# Mutating a nanobody against the small subunit of acetolactate synthase

A glutamate sat among leucine and isoleucine side chains on a β-sheet of the target, the small subunit of acetolactate synthase from Vibrionaceae. Variants of a nanobody were compared against this partly charged, partly hydrophobic surface. All structures and outcomes here were computed, not measured.

Target sequence: MQRYILEIEANDRPVLLERVLRVIRHRGFIIKQVLATQNQASKVAAIEIIVESDRPISLLTNQIEKLWDITAVNVSTLHRA

Starting nanobody: QWQLVESGGGLVQAGGSLRLSCTASGFSVSISSVGWYRQTAGNEREWVAFILRRGGTAYADSVKGRFTISRDNAKNTVYLQMNSLKPEDTAVYYCAAYIFRTRDVYEYWGQGTPVTVSS

Predicted complex (target, then binder):
Amino acid sequence: MQRYILEIEANDRPVLLERVLRVIRHRGFIIKQVLATQNQASKVAAIEIIVESDRPISLLTNQIEKLWDITAVNVSTLHRA
Amino acid sequence: QWQLVESGGGLVQAGGSLRLSCTASGFSVSISSVGWYRQTAGNEREWVAFILRRGGTAYADSVKGRFTISRDNAKNTVYLQMNSLKPEDTAVYYCAAYIFRTRDVYEYWGQGTPVTVSS
């Protein structure tokens, strides 16, 4: 099982987080932590999600990038120090 | 060598204020997302507040309007300002950092600072 942290930027829309979480669960990734905030200056939603899976992370990121209002998706491997 | 050290805990009367500090060594808080968590005896750690590396903040419902998280990059420190403290805020407070290095992120925890709020 590998852990990843997803950094997602998007236009601030009420249902966006729900759609992202649904994609993650539908693709079989385990959600470990979710934080969603709005940048006050830009009005862009910033979302950090920790997920866990044995599946290729590109399956998830390719689907998330197709969602309305997503402007950036960054993925990093998460290690415990 | 990485270090993450909490300070500022102590004993305070209900209605009072404390400011907790989380000071990093060996890495920069400017490239980190940092959270505050708290734990009471016999319970799991509870998330309190979070500041994303890009600056957005979020709070648990139980502390909204009373607690403020902030970052001072020059001092390499993240603060938790706790106002209007209640006895139920009594806990050991921990900070945790998610340290971004290109395609890798490292999760690192401090040792905790105890806070006691008396009635």

In the starting model, the nanobody's CDR3 loop paired backbone to backbone with target Thr77, His79 and Ala81, while two CDR2 arginines met target Glu7 and Glu9. Each variant was made from the best design so far, called the parent sequence, and judged against it. Residues belong to the nanobody unless marked as the target's.

## Tyr98 to Ser

This variant was predicted to associate with the target less readily than the parent sequence. Tyr98, in CDR3, had rested against target Ile50 and Leu78. Serine was probably too short to reach them, although no reliable model emerged to confirm this.

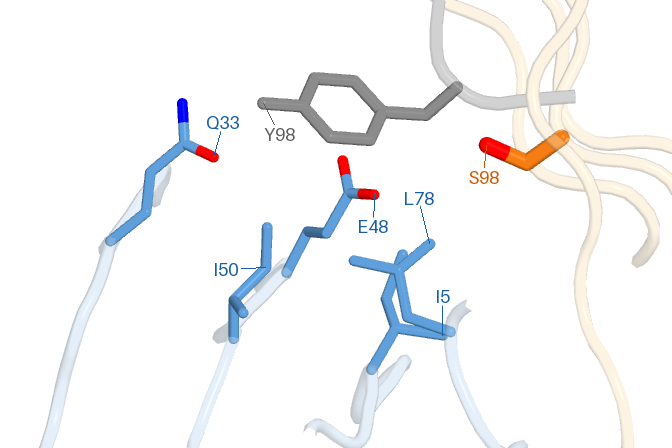
Tyr98 to Ser, with the old side chain gray, the new one orange, and target residues including Ile50 and Leu78 blue. In every panel, a dashed line is a polar contact in that particular model; the text counts only contacts that most of the models share.

## Ser33 to Thr and Thr57 to Ile

Together, these mutations made a tighter predicted binder. In CDR1, Thr33 kept serine's hydrogen bond to target Glu48 and added packing against it, plausibly through its extra methyl group. CDR2 position 57 only grazed target Thr37 before and after, while framework Tyr37 gained a hydrogen bond to target Gln33. Neither mutation was tested alone, and both entered the parent sequence.

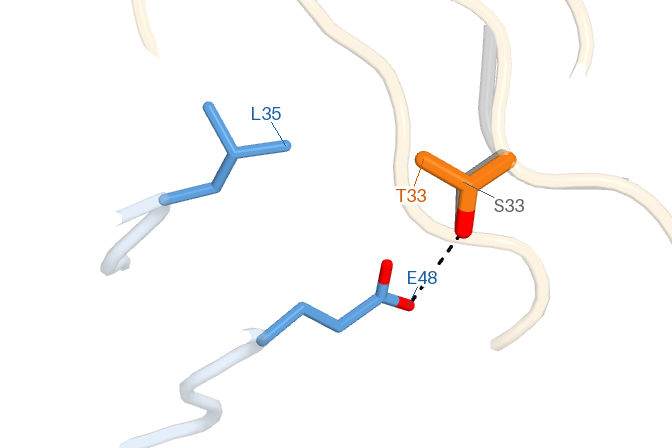
Ser33 to Thr beside target Leu35 and Glu48.

## Ile57 to Thr and Arg103 to Gly

This pair impaired predicted binding and left the complex uncertain. Ile57 had made only marginal contact, and Arg103 in CDR3 had bonded to target Thr77 through backbone atoms, which glycine also has. Those contacts did not explain the decline.

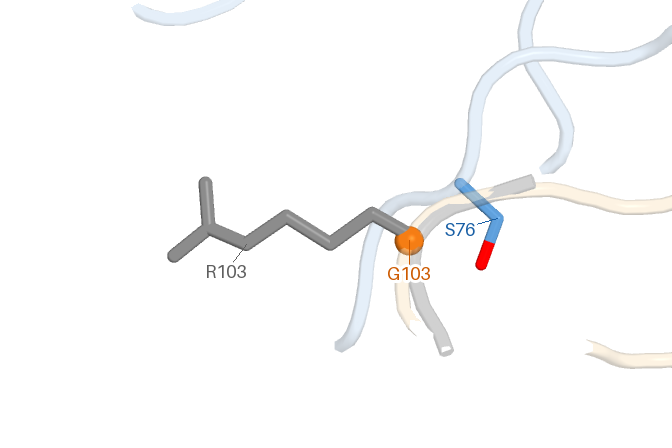
Arg103 to Gly near target Ser76.

## Arg54 to Tyr and Arg103 to Gly

With these mutations, the nanobody was expected to associate far less readily. Arg54, in CDR2, had formed salt bridges with target Glu7 and Glu9, which neutral tyrosine cannot do. Losing that charge was a plausible cause, but the second mutation and the lack of a dependable model left the question open.

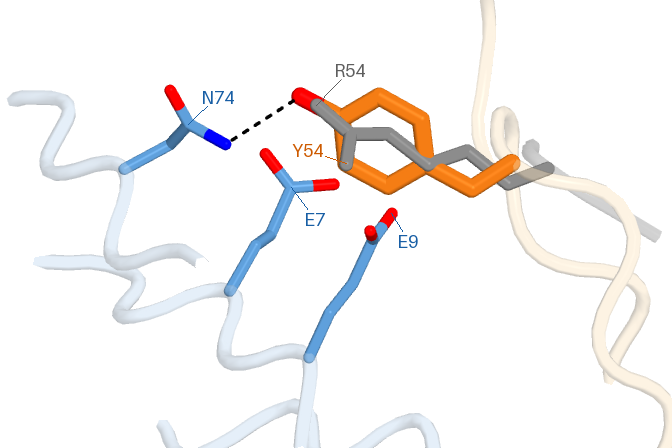
Arg54 to Tyr beside target Glu7, Glu9 and Asn74.

## Tyr98 to Arg

Arginine here made predicted binding neither appreciably tighter nor looser, and the parent sequence stayed. Arg98 kept tyrosine's contact with target Ile5 but traded packing on target Ile50 and Leu78 for a hydrogen bond to target Gln33 and a salt bridge to target Glu48. It also approached the like charge of target Arg80, and Tyr37 lost its hydrogen bond. Gains and losses apparently cancelled.

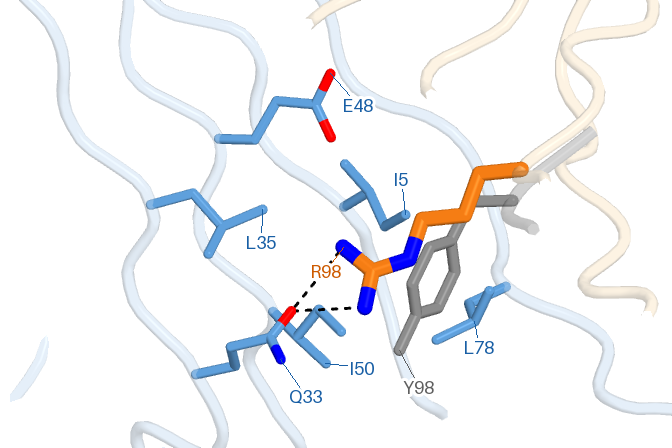
Tyr98 to Arg among target Ile5, Gln33, Glu48, Ile50 and Leu78.

## Phe100 to Tyr and Arg103 to Gly

These CDR3 mutations hardly moved predicted binding and were not kept. Tyr100 lay against target Ile5 and Glu7 as phenylalanine had, and added a hydrogen bond to target Glu48. Gly103 preserved the backbone bond to target Thr77, so that bond did not require arginine.

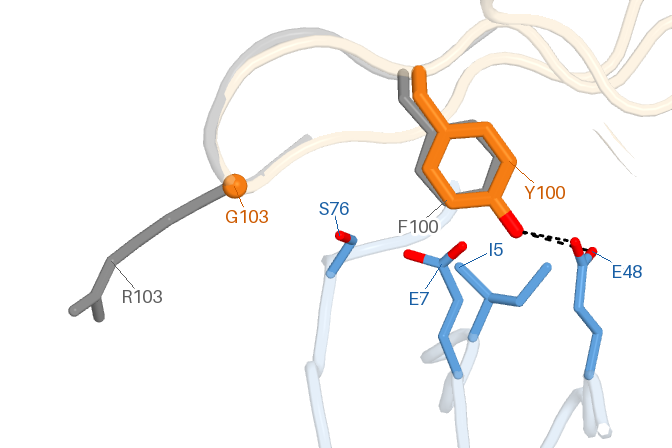
Phe100 to Tyr and Arg103 to Gly with target Ile5, Glu7, Glu48 and Ser76.

## Phe50 to Trp and Thr102 to Ser

The double variant was computed to associate less readily, and it could not be placed with confidence. Phe50, in CDR2, had covered target Leu35, Ala36 and Thr37, whereas Thr102 in CDR3 had only brushed target Ser76. The larger ring may have crowded the sheet, though this variant did not separate the two effects.

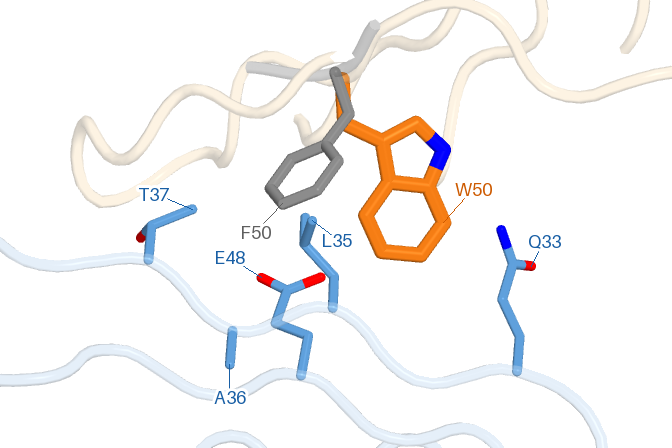
Phe50 to Trp over target Leu35, Ala36 and Thr37.

## Ile99 to Asp

Aspartate at this CDR3 position gave a tighter predicted binder and joined the parent sequence. Neither residue touched the target consistently, so contacts did not account for the gain. An effect on the loop's shape was one possibility.

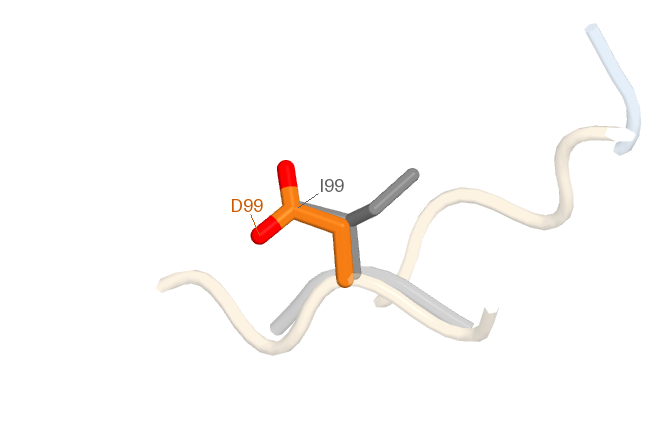
Ile99 to Asp, with no target residue near enough to draw.

## Leu52 to Tyr and Tyr98 to Glu

This combination severely impaired predicted binding and yielded no trustworthy complex. Leu52, in CDR2, had nestled against target Leu35, Ala46 and Glu48, where tyrosine may have been too bulky. Glu98 replaced a ring that had met target Ile50 and Leu78 with a charge that target Glu48 could repel. Either mutation could have been responsible.

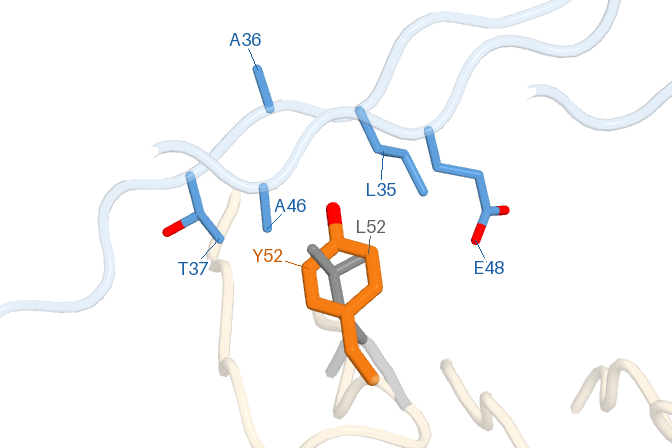
Leu52 to Tyr beside target Leu35, Ala46 and Glu48.

## Arg103 to Asn and Asp104 to Glu

This CDR3 variant was predicted to associate about as readily as the parent sequence and was set aside. Asn103 retained the backbone bond to target Thr77. Glu104, one carbon longer than aspartate, still touched and hydrogen-bonded to target His79.

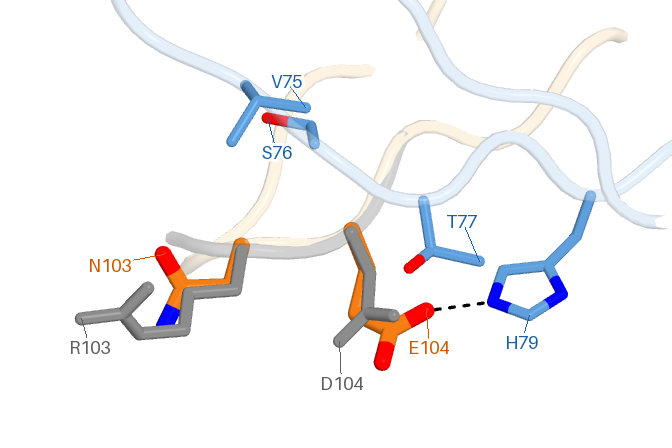
Arg103 to Asn and Asp104 to Glu along target Thr77 and His79.

## Glu107 to Ile

The mutation made a much looser predicted binder, with no reliable placement. In the parent sequence, this CDR3 glutamate had made backbone bonds to target His79 and Ala81, and in the starting model it had also formed a salt bridge with target Arg80. Isoleucine offered no complementary charge, and its branching may have disturbed the backbone pairing.

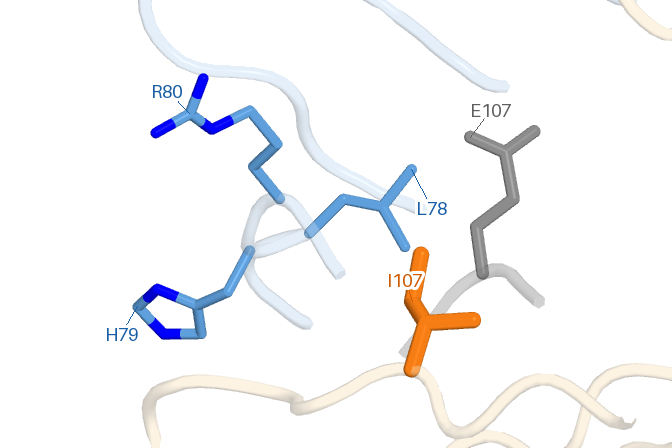
Glu107 to Ile near target Leu78, His79 and Arg80.

## Thr33 to Ile and Arg53 to Ser

These mutations greatly weakened predicted binding and left the complex unresolved. Isoleucine lacked the hydroxyl with which Thr33 had bonded to target Glu48, and serine could not replace the salt bridge from Arg53, in CDR2, to target Glu7. Both losses may have contributed.

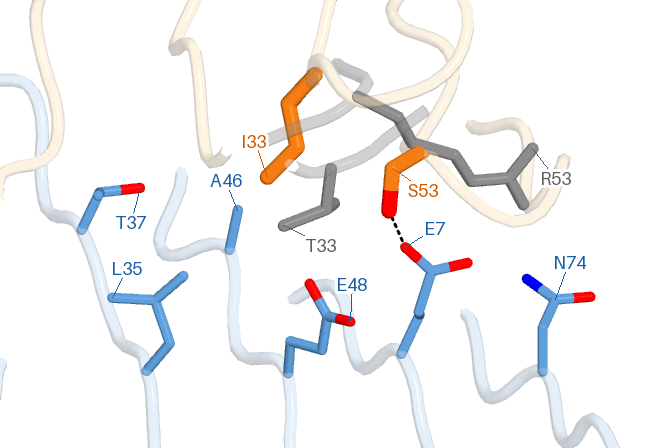
Thr33 to Ile and Arg53 to Ser with target Glu7, Leu35 and Glu48.

## Phe100 to His

The histidine variant was expected to associate less readily. His100 still touched target Glu7 but lost phenylalanine's contact with target Ile5, suggesting that a smaller, more polar ring served this hydrophobic spot less well.

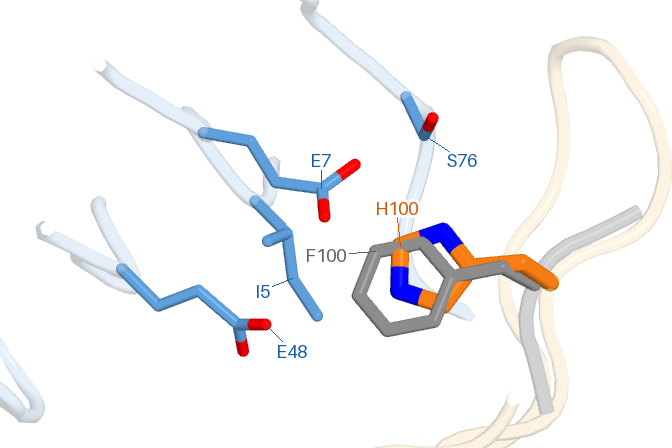
Phe100 to His beside target Ile5 and Glu7.

## Ala58 to Val

Valine made a much tighter predicted binder and was carried forward. Ala58, in CDR2, had lacked any consistent contact, but Val58 reached target Leu35, Ala36 and Thr37. In the framework, Tyr37 gained packing against target Gln33, and Trp47 against target Gln33 and Leu35. The two added methyl groups probably filled a gap and helped neighboring residues settle onto the sheet.

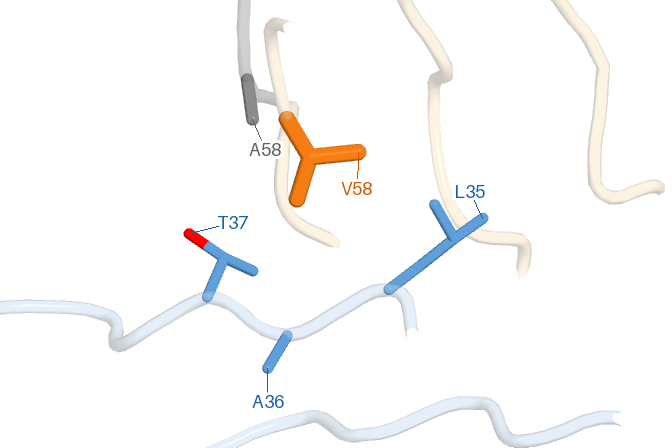
Ala58 to Val beside target Leu35, Ala36 and Thr37.

## Tyr98 to Lys

Lysine sharply impaired predicted binding. The nanobody sat differently on the sheet, with Lys98 hydrogen-bonding to target Asn74 and Ser76, whereas tyrosine had covered target Ile5, Ile50 and Leu78. Since arginine had been tolerated in an earlier parent sequence, positive charge alone seemed an unlikely cause. Lysine may have lacked the flat end group that tyrosine and arginine share.

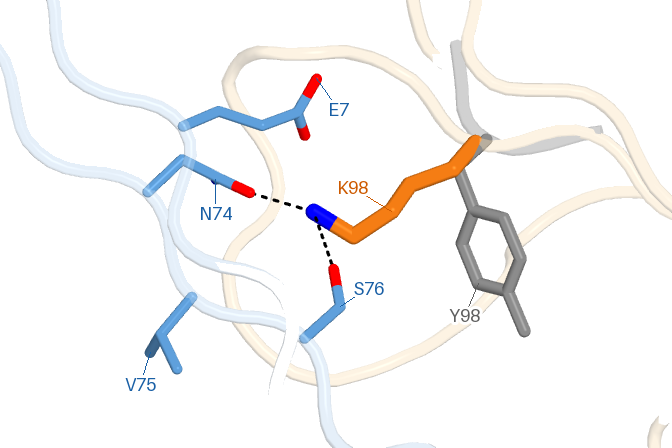
Tyr98 to Lys near target Asn74 and Ser76, with the old binder laid onto the new pose.

## Phe50 to Trp

With this mutation alone, the nanobody was predicted to associate far less readily. Phe50 had rested on target Leu35, and tryptophan gave no convincing complex. This supported the inference that the position had little room for a larger ring.

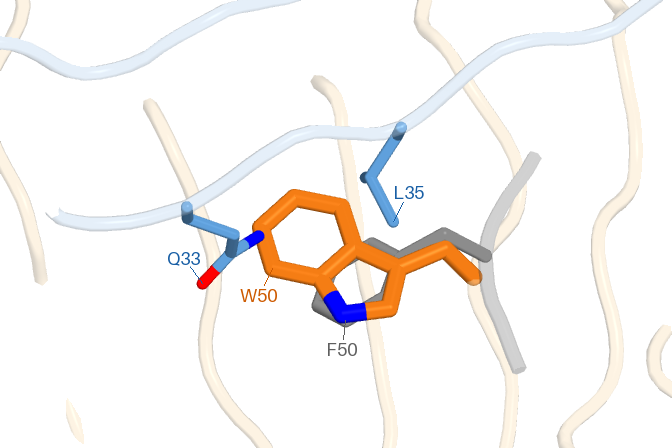
Phe50 to Trp beside target Gln33 and Leu35.

## The resulting design

The best design carried Ser33 to Thr, Thr57 to Ile, Ala58 to Val and Ile99 to Asp. It was predicted to bind far better than the starting nanobody, and its interface was modelled with confidence.

Final sequence: QWQLVESGGGLVQAGGSLRLSCTASGFSVSISTVGWYRQTAGNEREWVAFILRRGGIVYADSVKGRFTISRDNAKNTVYLQMNSLKPEDTAVYYCAAYDFRTRDVYEYWGQGTPVTVSS

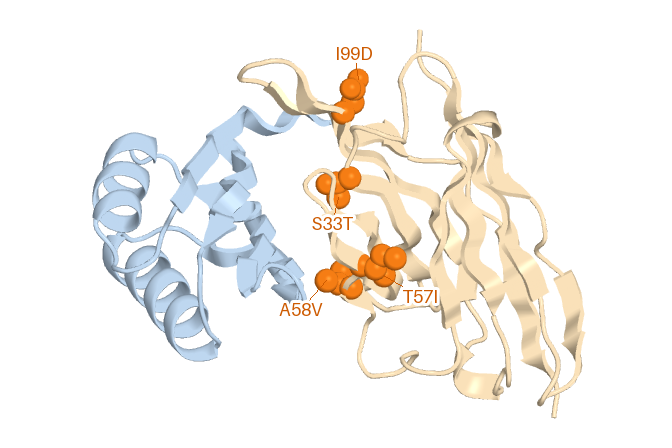
The whole final complex, with the target pale blue, the nanobody pale orange and side chains that differ from the start as orange spheres.

## What this target wanted from a binder

The predictions favored closely fitted hydrophobic side chains on two patches: Phe50, Leu52 and Val58 around target Leu35, and the rings of Tyr98 and Phe100 across target Ile5, Ile50 and Leu78. For the target's acids, they favored designs with Thr33 facing target Glu48 and arginines at 53 and 54 facing target Glu7 and Glu9.

Along the target's last strand, the favored design paired its backbone through positions 103, 105 and 107, with Glu107 beside target Arg80. Position 103 accepted other side chains in some combinations, and aspartate was preferred to isoleucine at 99 despite making no steady contact.

The predictions argued against tryptophan at 50, serine or lysine at 98, histidine at 100 and isoleucine at 107. On the weaker evidence of paired mutations, they also discouraged extra bulk at 52, an acid at 98 and removing the partners of the target's glutamates.